The target is a polymerase nucleotidyl transferase domain-containing protein.

Target sequence: MLPALDEQTGLLPLGRFGASLEEIKSHYVDDPRFAKSATRAEIWQHFESATDGIRSVIPVVCVWVGGSFLTDKIDPDDIDLVYWGEDVLVDQVTDPKDRYILQMFGMNQVRPATGLRVDTRYCLWHVFPEADRAHSVEHQSYALNRGYWDDFWMRKRNGAKEDPPQRPDALPQRGYFEVTLDGFHGV

Starting minibinder sequence: MKYKIHWKIGDKYFNFTYSEESVKKLLENYKKSGLIKSELKNEKGEITYIELLDGISIESIEELD

Modelled complex:
Amino acid sequence: MLPALDEQTGLLPLGRFGASLEEIKSHYVDDPRFAKSATRAEIWQHFESATDGIRSVIPVVCVWVGGSFLTDKIDPDDIDLVYWGEDVLVDQVTDPKDRYILQMFGMNQVRPATGLRVDTRYCLWHVFPEADRAHSVEHQSYALNRGYWDDFWMRKRNGAKEDPPQRPDALPQRGYFEVTLDGFHGV
Amino acid sequence: MKYKIHWKIGDKYFNFTYSEESVKKLLENYKKSGLIKSELKNEKGEITYIELLDGISIESIEELD
């Protein structure tokens, strides 16, 4: 059961909540609340298409879903996504044409190139079995990205888009979803 | 009115579905970008193929019922 949007704020409660694709679609596309949305059905179809696209290149552990799509906004412009792949599996992708597709996701080029209404990032999950020795450059980068995107997805701009952000905009105001996709397959 | 666009990106093929508005915006953005190497049109003047400079092509555009 997904947490409900707060009636006063239109936002998820704080947290990273596990969700299925079916649960998110049910609550954020098919729910009568969004019956008048001109954008949500197409955005969702595009999200599914993008997800199938990156999964054709690598196993994808999970995707973090955030942004205004997970609010009571009737017509969000896109859906915000961070895909996570295991670095040991991603390193096995040597074909330059496949790496080109991964770069498109990582550099947020999917929408400019294809018109799919997705805003994407791609991050590496570093699996290291010895917790007390997890201090490599790879683990530090992984930990940094987990913190960066957790912080980024909890923020909300309260002012107009063209105005400079204010200090309260840096405070945690909302949660987001994590959807397990292929899970962990690497050794 | 919805459309299915058959893409070739690198050596992979993808099928994505768009609203008519989204297809018009996509094609308009490509014309402005200068990325189009060539294009073909049907007898109605509708675009059916686009070859792009960066190894991306639209292989067909199919109107859906």

All structures and binding effects described here are computed, and however plausible they seem, none has been measured.

## Candidate 1: Ser19 to Thr

The first swap is Ser19 to Thr, on the binder's second strand, where the serine hydrogen-bonds to the target's Glu42 through both backbone and side chain. The candidate is expected to be a much weaker binder than the starting design. It yields no reliable model of the complex, and since threonine keeps the hydroxyl, the cause is unclear.

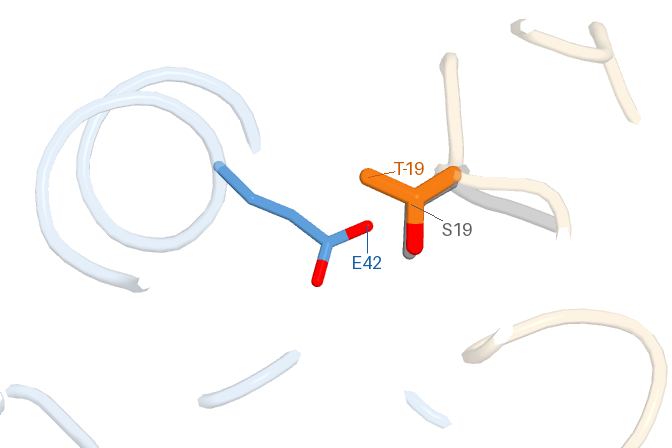
Ser19 to Thr, overlaid on the earlier pose beside Glu42, with the old side chain gray, the new one orange and target residues blue. In every panel, a dashed line is a polar contact in that particular model; the text counts only contacts that most of the models share.

## Candidate 2: Leu26 to Asp

Leu26, in the binder's first helix, rests against the target's Thr114. Swapping it for Asp is expected to make a far weaker binder, and the starting design stays. No bound arrangement is predicted with confidence. A short, charged side chain is probably a poor substitute for a nonpolar one here.

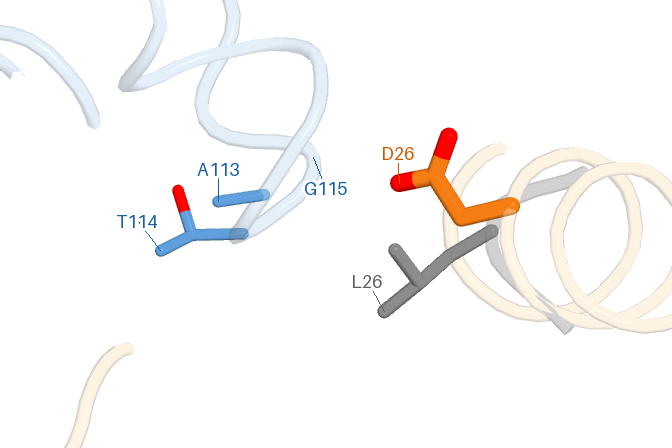
Leu26 to Asp, overlaid on the earlier pose near the target's Ala113, Thr114 and Gly115.

## Candidate 3: Tyr30 to Phe

Further along that helix, Tyr30 hydrogen-bonds to the backbone of the target's Ala113. With Tyr30 to Phe, a weaker binder is expected, so the swap is dropped. The ring lies against Ala113 but lacks the hydroxyl for that bond, which probably explains the decline. The binder's Asp54 also loses its backbone hydrogen bond to the target's Tyr100.

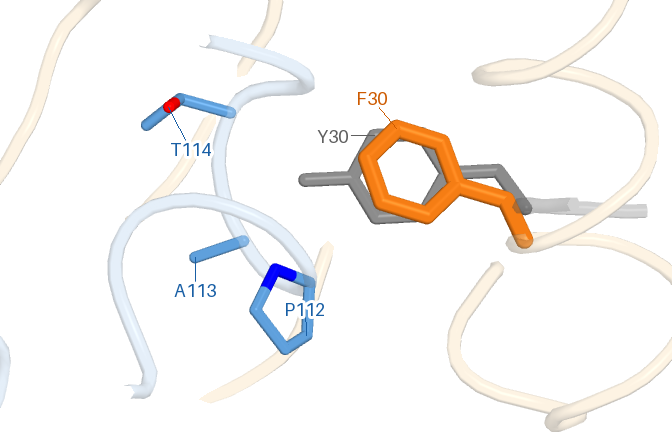
Tyr30 to Phe, with the target's Pro112, Ala113 and Thr114.

## Candidate 4: Lys25 to Glu

Lys25 to Glu reverses the charge of a residue in the binder's first helix that makes no lasting contact with the target. This candidate is expected to be a stronger binder and becomes the best design so far.

Glu25 forms salt bridges with the target's Arg111 and Arg117, and this charge pairing is the likely benefit. Nearby, the binder's Ser22 gains a hydrogen bond to Arg117, Leu26 reaches Gly115, and Tyr30 settles against Ala113. Phe16 loses touch with the target's Thr114, and the backbone bond from Asp54 to Tyr100 disappears.

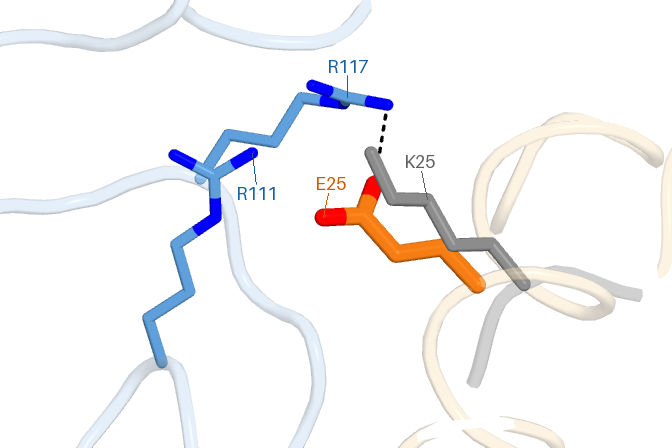
Lys25 to Glu, with the target's Arg111 and Arg117.

## Candidate 5: Ser22 to Gly

Ser22 to Gly removes a helical side chain that now hydrogen-bonds to both Glu42 and Arg117 of the target. The result is expected to be a much weaker binder than the best design so far, and serine stays. The complex cannot be modelled reliably. Glycine offers no hydroxyl to link those residues and may also loosen the helix.

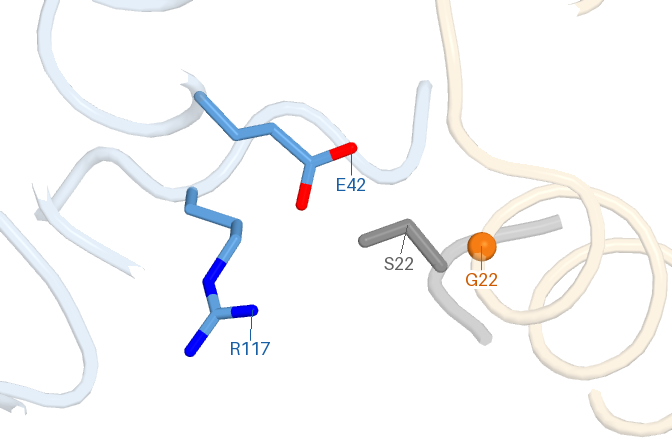
Ser22 to Gly, with the target's Glu42 and Arg117.

## Candidate 6: Thr17 to Ile and Ile50 to Ala

Thr17, on the binder's second strand, makes backbone hydrogen bonds to the target's Gln45 and His46, while Ile50, on the fourth strand, has no persistent target contact. Together, Thr17 to Ile and Ile50 to Ala are expected to give a stronger binder, and both are carried forward.

Ile17 keeps the backbone bond to His46 and lays its side chain against Gln45, while the binder's Phe16 regains Thr114. Ala50 makes no steady contact either. The added nonpolar surface at position 17 may help, but neither swap is tested alone.

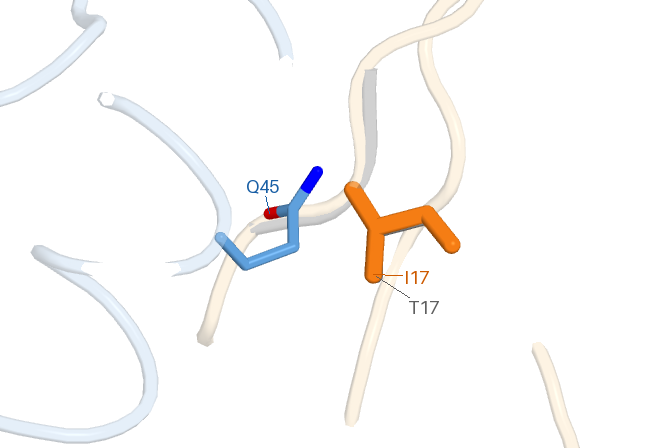
Thr17 to Ile, with the target's Gln45.

## Candidate 7: Phe16 to Leu

Phe16 to Leu replaces a ring on the second strand that spans the target's Ser49, Thr114 and Leu116. A far weaker binder is expected, and phenylalanine is retained. Leucine reaches only Leu116, suggesting that this patch needs the breadth of a ring as well as hydrophobicity. The binder's Lys12 also loses contact with the target's Val57.

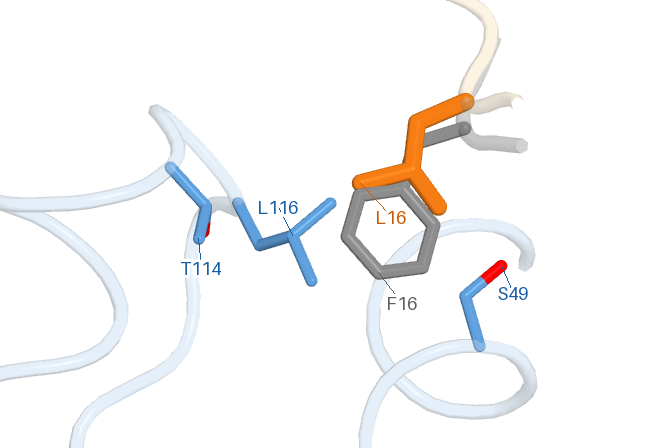
Phe16 to Leu, with the target's Ser49, Thr114 and Leu116.

## Candidate 8: Gly10 to Ala

Gly10, in the loop between the binder's first two strands, only grazes the target's Lys97. Gly10 to Ala is expected to yield a stronger binder, and it joins the best design so far.

The new methyl group sits against Lys97 and Tyr100, probably filling space that glycine leaves open. The binder's Ile9 now meets Tyr100, and Lys12 fits more closely against Asp98, though it leaves Val57. The binder's Asp11 also no longer lies near the target's Asp95, which may ease repulsion.

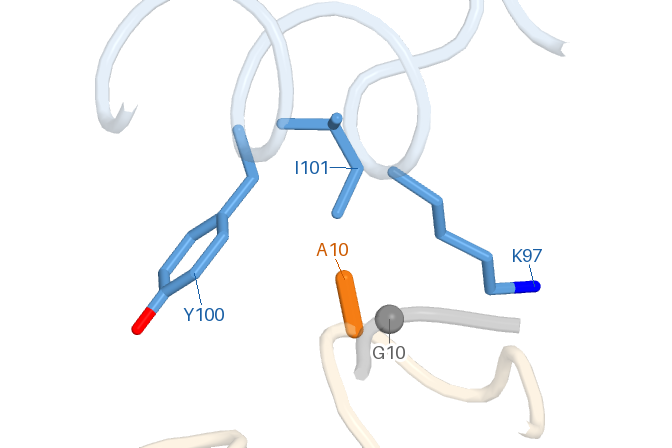
Gly10 to Ala, with the target's Lys97, Tyr100 and Ile101.

## Candidate 9: Tyr18 to Phe and Leu26 to Phe

This candidate pairs Tyr18 to Phe with Leu26 to Phe. Tyr18, on the second strand, contacts the target's His46, Thr114, Gly115 and Leu116 and hydrogen-bonds to the Thr114 backbone, while Leu26 touches Thr114 and Gly115. The pair is expected to make a much weaker binder, and neither swap is kept.

Phe18 preserves the ring's packing but loses the hydrogen bond, and Phe26 touches only Gly115. Both swaps loosen the hold on Thr114, so either could be responsible.

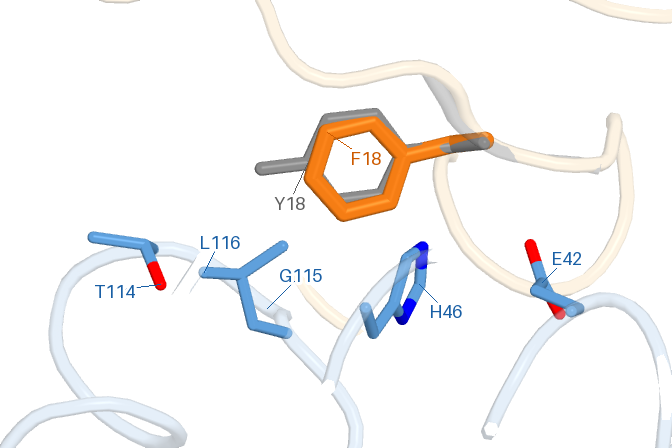
Tyr18 to Phe, with the target's Glu42, His46, Thr114, Gly115 and Leu116.

## Candidate 10: Ser22 to Arg and Leu26 to Phe

Ser22 to Arg and Leu26 to Phe alter the helix face that bonds to the target's Glu42 and Arg117 and rests on Thr114 and Gly115. Compared with the best design so far, this is expected to be a far weaker binder, and it is set aside.

Arg22 touches Glu42 and Arg117 without the serine's hydrogen bonds and brings positive charge near Arg111 and Arg117. The binder's Glu25 loses its salt bridge to Arg117, and Phe26 again misses Thr114. Repulsion and poor packing may both contribute.

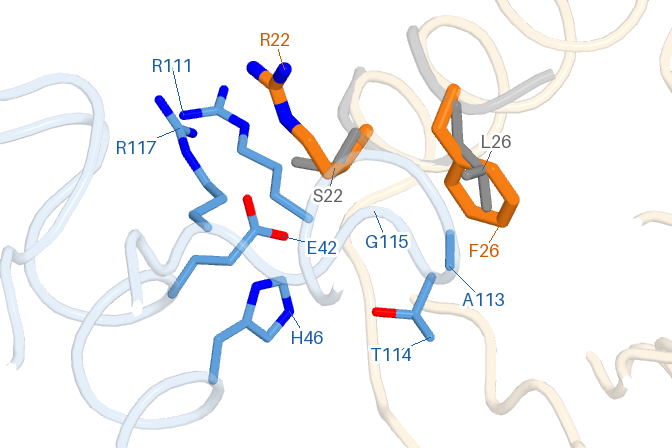
Ser22 to Arg and Leu26 to Phe, with the target's Glu42, His46, Arg111, Ala113, Thr114, Gly115 and Arg117.

## Candidate 11: Tyr18 to Arg

Tyr18 to Arg replaces the ring lying between the target's His46 and its Thr114 to Leu116 stretch. The expectation is a much weaker binder, so tyrosine remains. No trustworthy pose emerges. A flexible, charged chain probably cannot reproduce the ring's fit and its precisely placed bond to the Thr114 backbone.

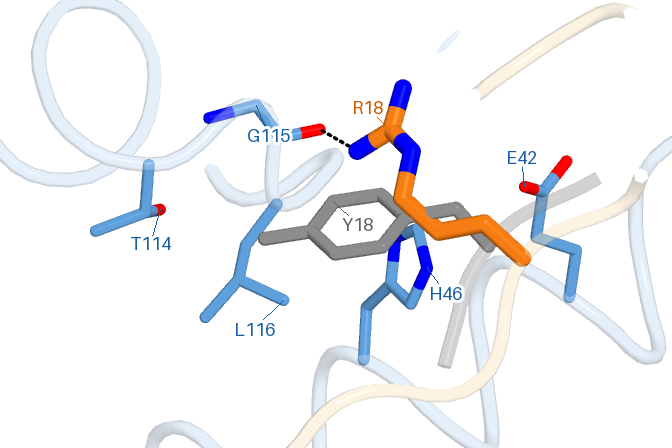
Tyr18 to Arg, with the target's Glu42, His46, Thr114, Gly115 and Leu116.

## Candidate 12: Lys12 to Pro and Ile56 to Tyr

Lys12, on the second strand, lies against the target's Lys97, Asp98 and Ile101 and forms a salt bridge with Asp98. Ile56, on the fifth strand, touches Tyr100. Combining Lys12 to Pro with Ile56 to Tyr is expected to produce a far weaker binder, and both are discarded.

The binding geometry is left uncertain. Proline removes the charge and may distort the strand, while tyrosine may crowd Tyr100, but their effects cannot be separated.

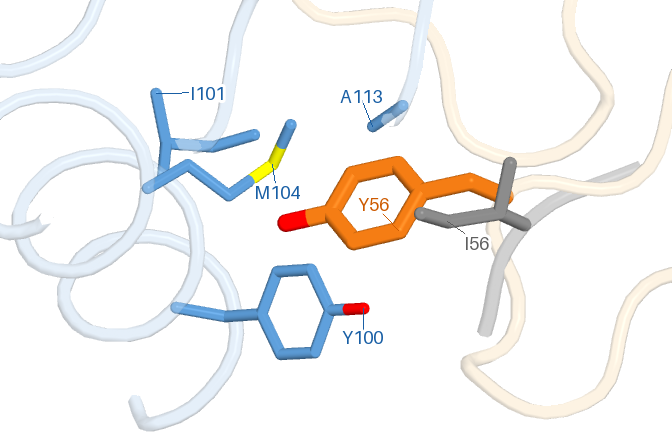
Ile56 to Tyr, overlaid on the earlier pose near the target's Tyr100, Ile101, Met104 and Ala113.

## Candidate 13: Tyr18 to Ser and Ser19 to Lys

Tyr18 to Ser and Ser19 to Lys change adjacent binder residues, one seated among the target's His46, Thr114, Gly115 and Leu116, the other bonded to Glu42. A much weaker binder is expected, leaving the best design so far unchanged. There is no dependable model of this complex. Losing the ring could suffice, although the lysine may also contribute.

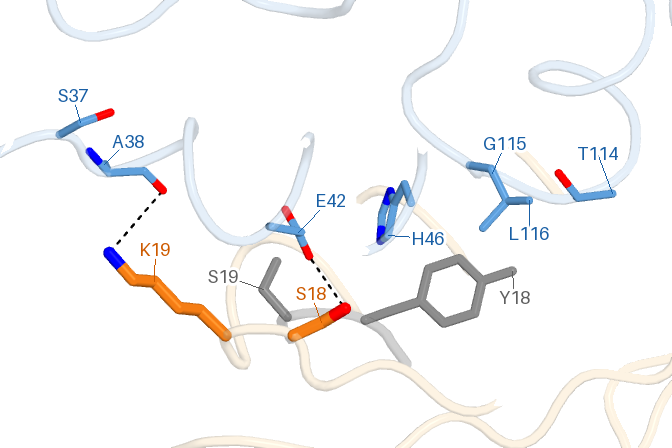
Tyr18 to Ser and Ser19 to Lys, with the target's Ser37, Ala38, Glu42, His46, Thr114, Gly115 and Leu116.

## Candidate 14: Ser19 to Thr

Ser19 to Thr returns, now in the best design so far, where serine still hydrogen-bonds to the target's Glu42. The candidate is expected to be an about equally strong binder and is not adopted.

Thr19 preserves the backbone and side-chain bonds and adds packing against Glu42. The contrast with candidate 1 suggests that tolerance depends on the rest of the design, perhaps because the swaps kept since then steady the interface.

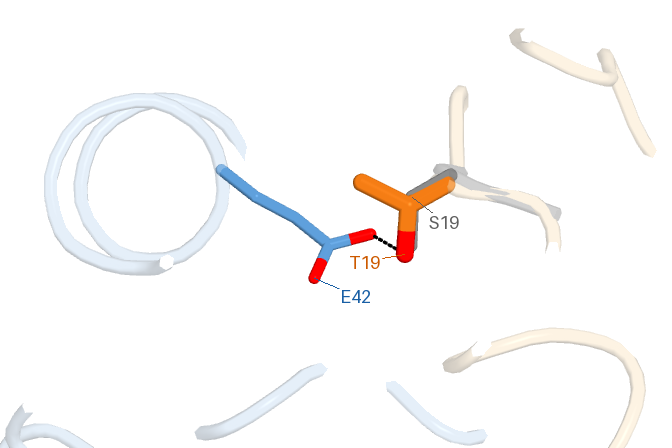
Ser19 to Thr, with the target's Glu42.

## Candidate 15: Tyr18 to Met

Tyr18 to Met puts a flexible, nonpolar chain in place of the ring that touches the target's His46, Thr114, Gly115 and Leu116. It is expected to be a much weaker binder and is not kept. Methionine reaches only His46 and Gly115 and makes no bond to the Thr114 backbone, so hydrophobicity alone appears insufficient.

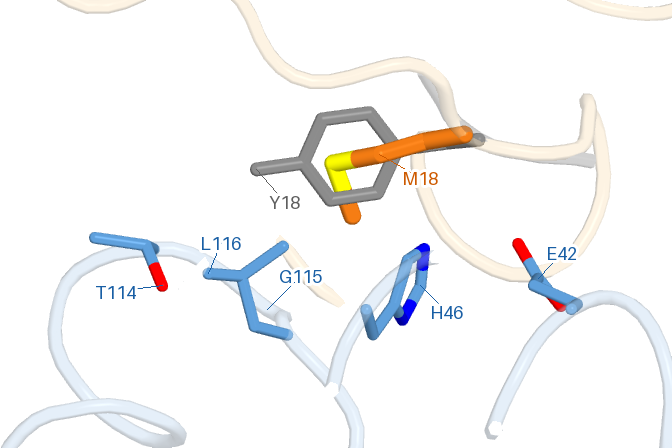
Tyr18 to Met, with the target's Glu42, His46, Thr114, Gly115 and Leu116.

## The overall best design

Candidate 8 is the overall best, carrying Gly10 to Ala, Thr17 to Ile, Lys25 to Glu and Ile50 to Ala. It is expected to be a much stronger binder than the starting design, and its interface is modelled with confidence.

Final sequence: MKYKIHWKIADKYFNFIYSEESVKELLENYKKSGLIKSELKNEKGEITYAELLDGISIESIEELD

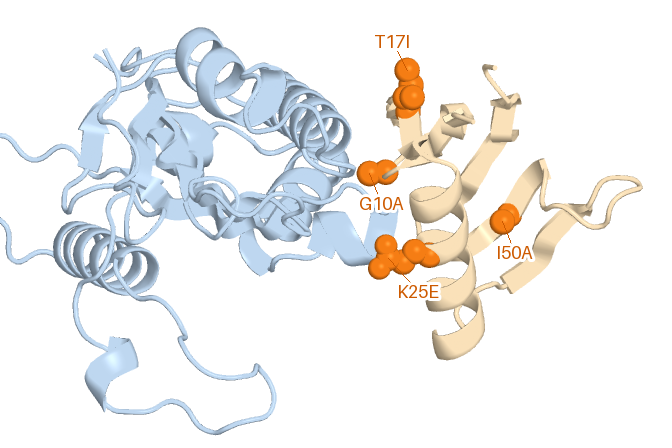
The final complex, with the target pale blue, the binder pale orange and side chains that differ from the start as orange spheres.

## What the target wants

Around the target's Ala113 to Leu116, the predictions favor phenylalanine at binder position 16, tyrosines at 18 and 30 whose hydroxyls reach the target backbone, and leucine at 26. Near the target's Glu42, Arg111 and Arg117, they favor small hydroxyl-bearing residues at 19 and 22 and an acidic residue at 25. Serine is the safer choice at 19. At the target's Lys97 to Ile101, alanine is preferred to glycine at binder position 10. Lysine at 12 and isoleucines at 17 and 56 also contribute contacts, though none is tested alone.

The predictions argue against replacing the rings at 16 and 18, removing the hydroxyls at 22 and 30, or putting aspartate at 26. On the less direct evidence of paired swaps, they also discourage phenylalanine at 26 and added positive charge beside the target's arginines.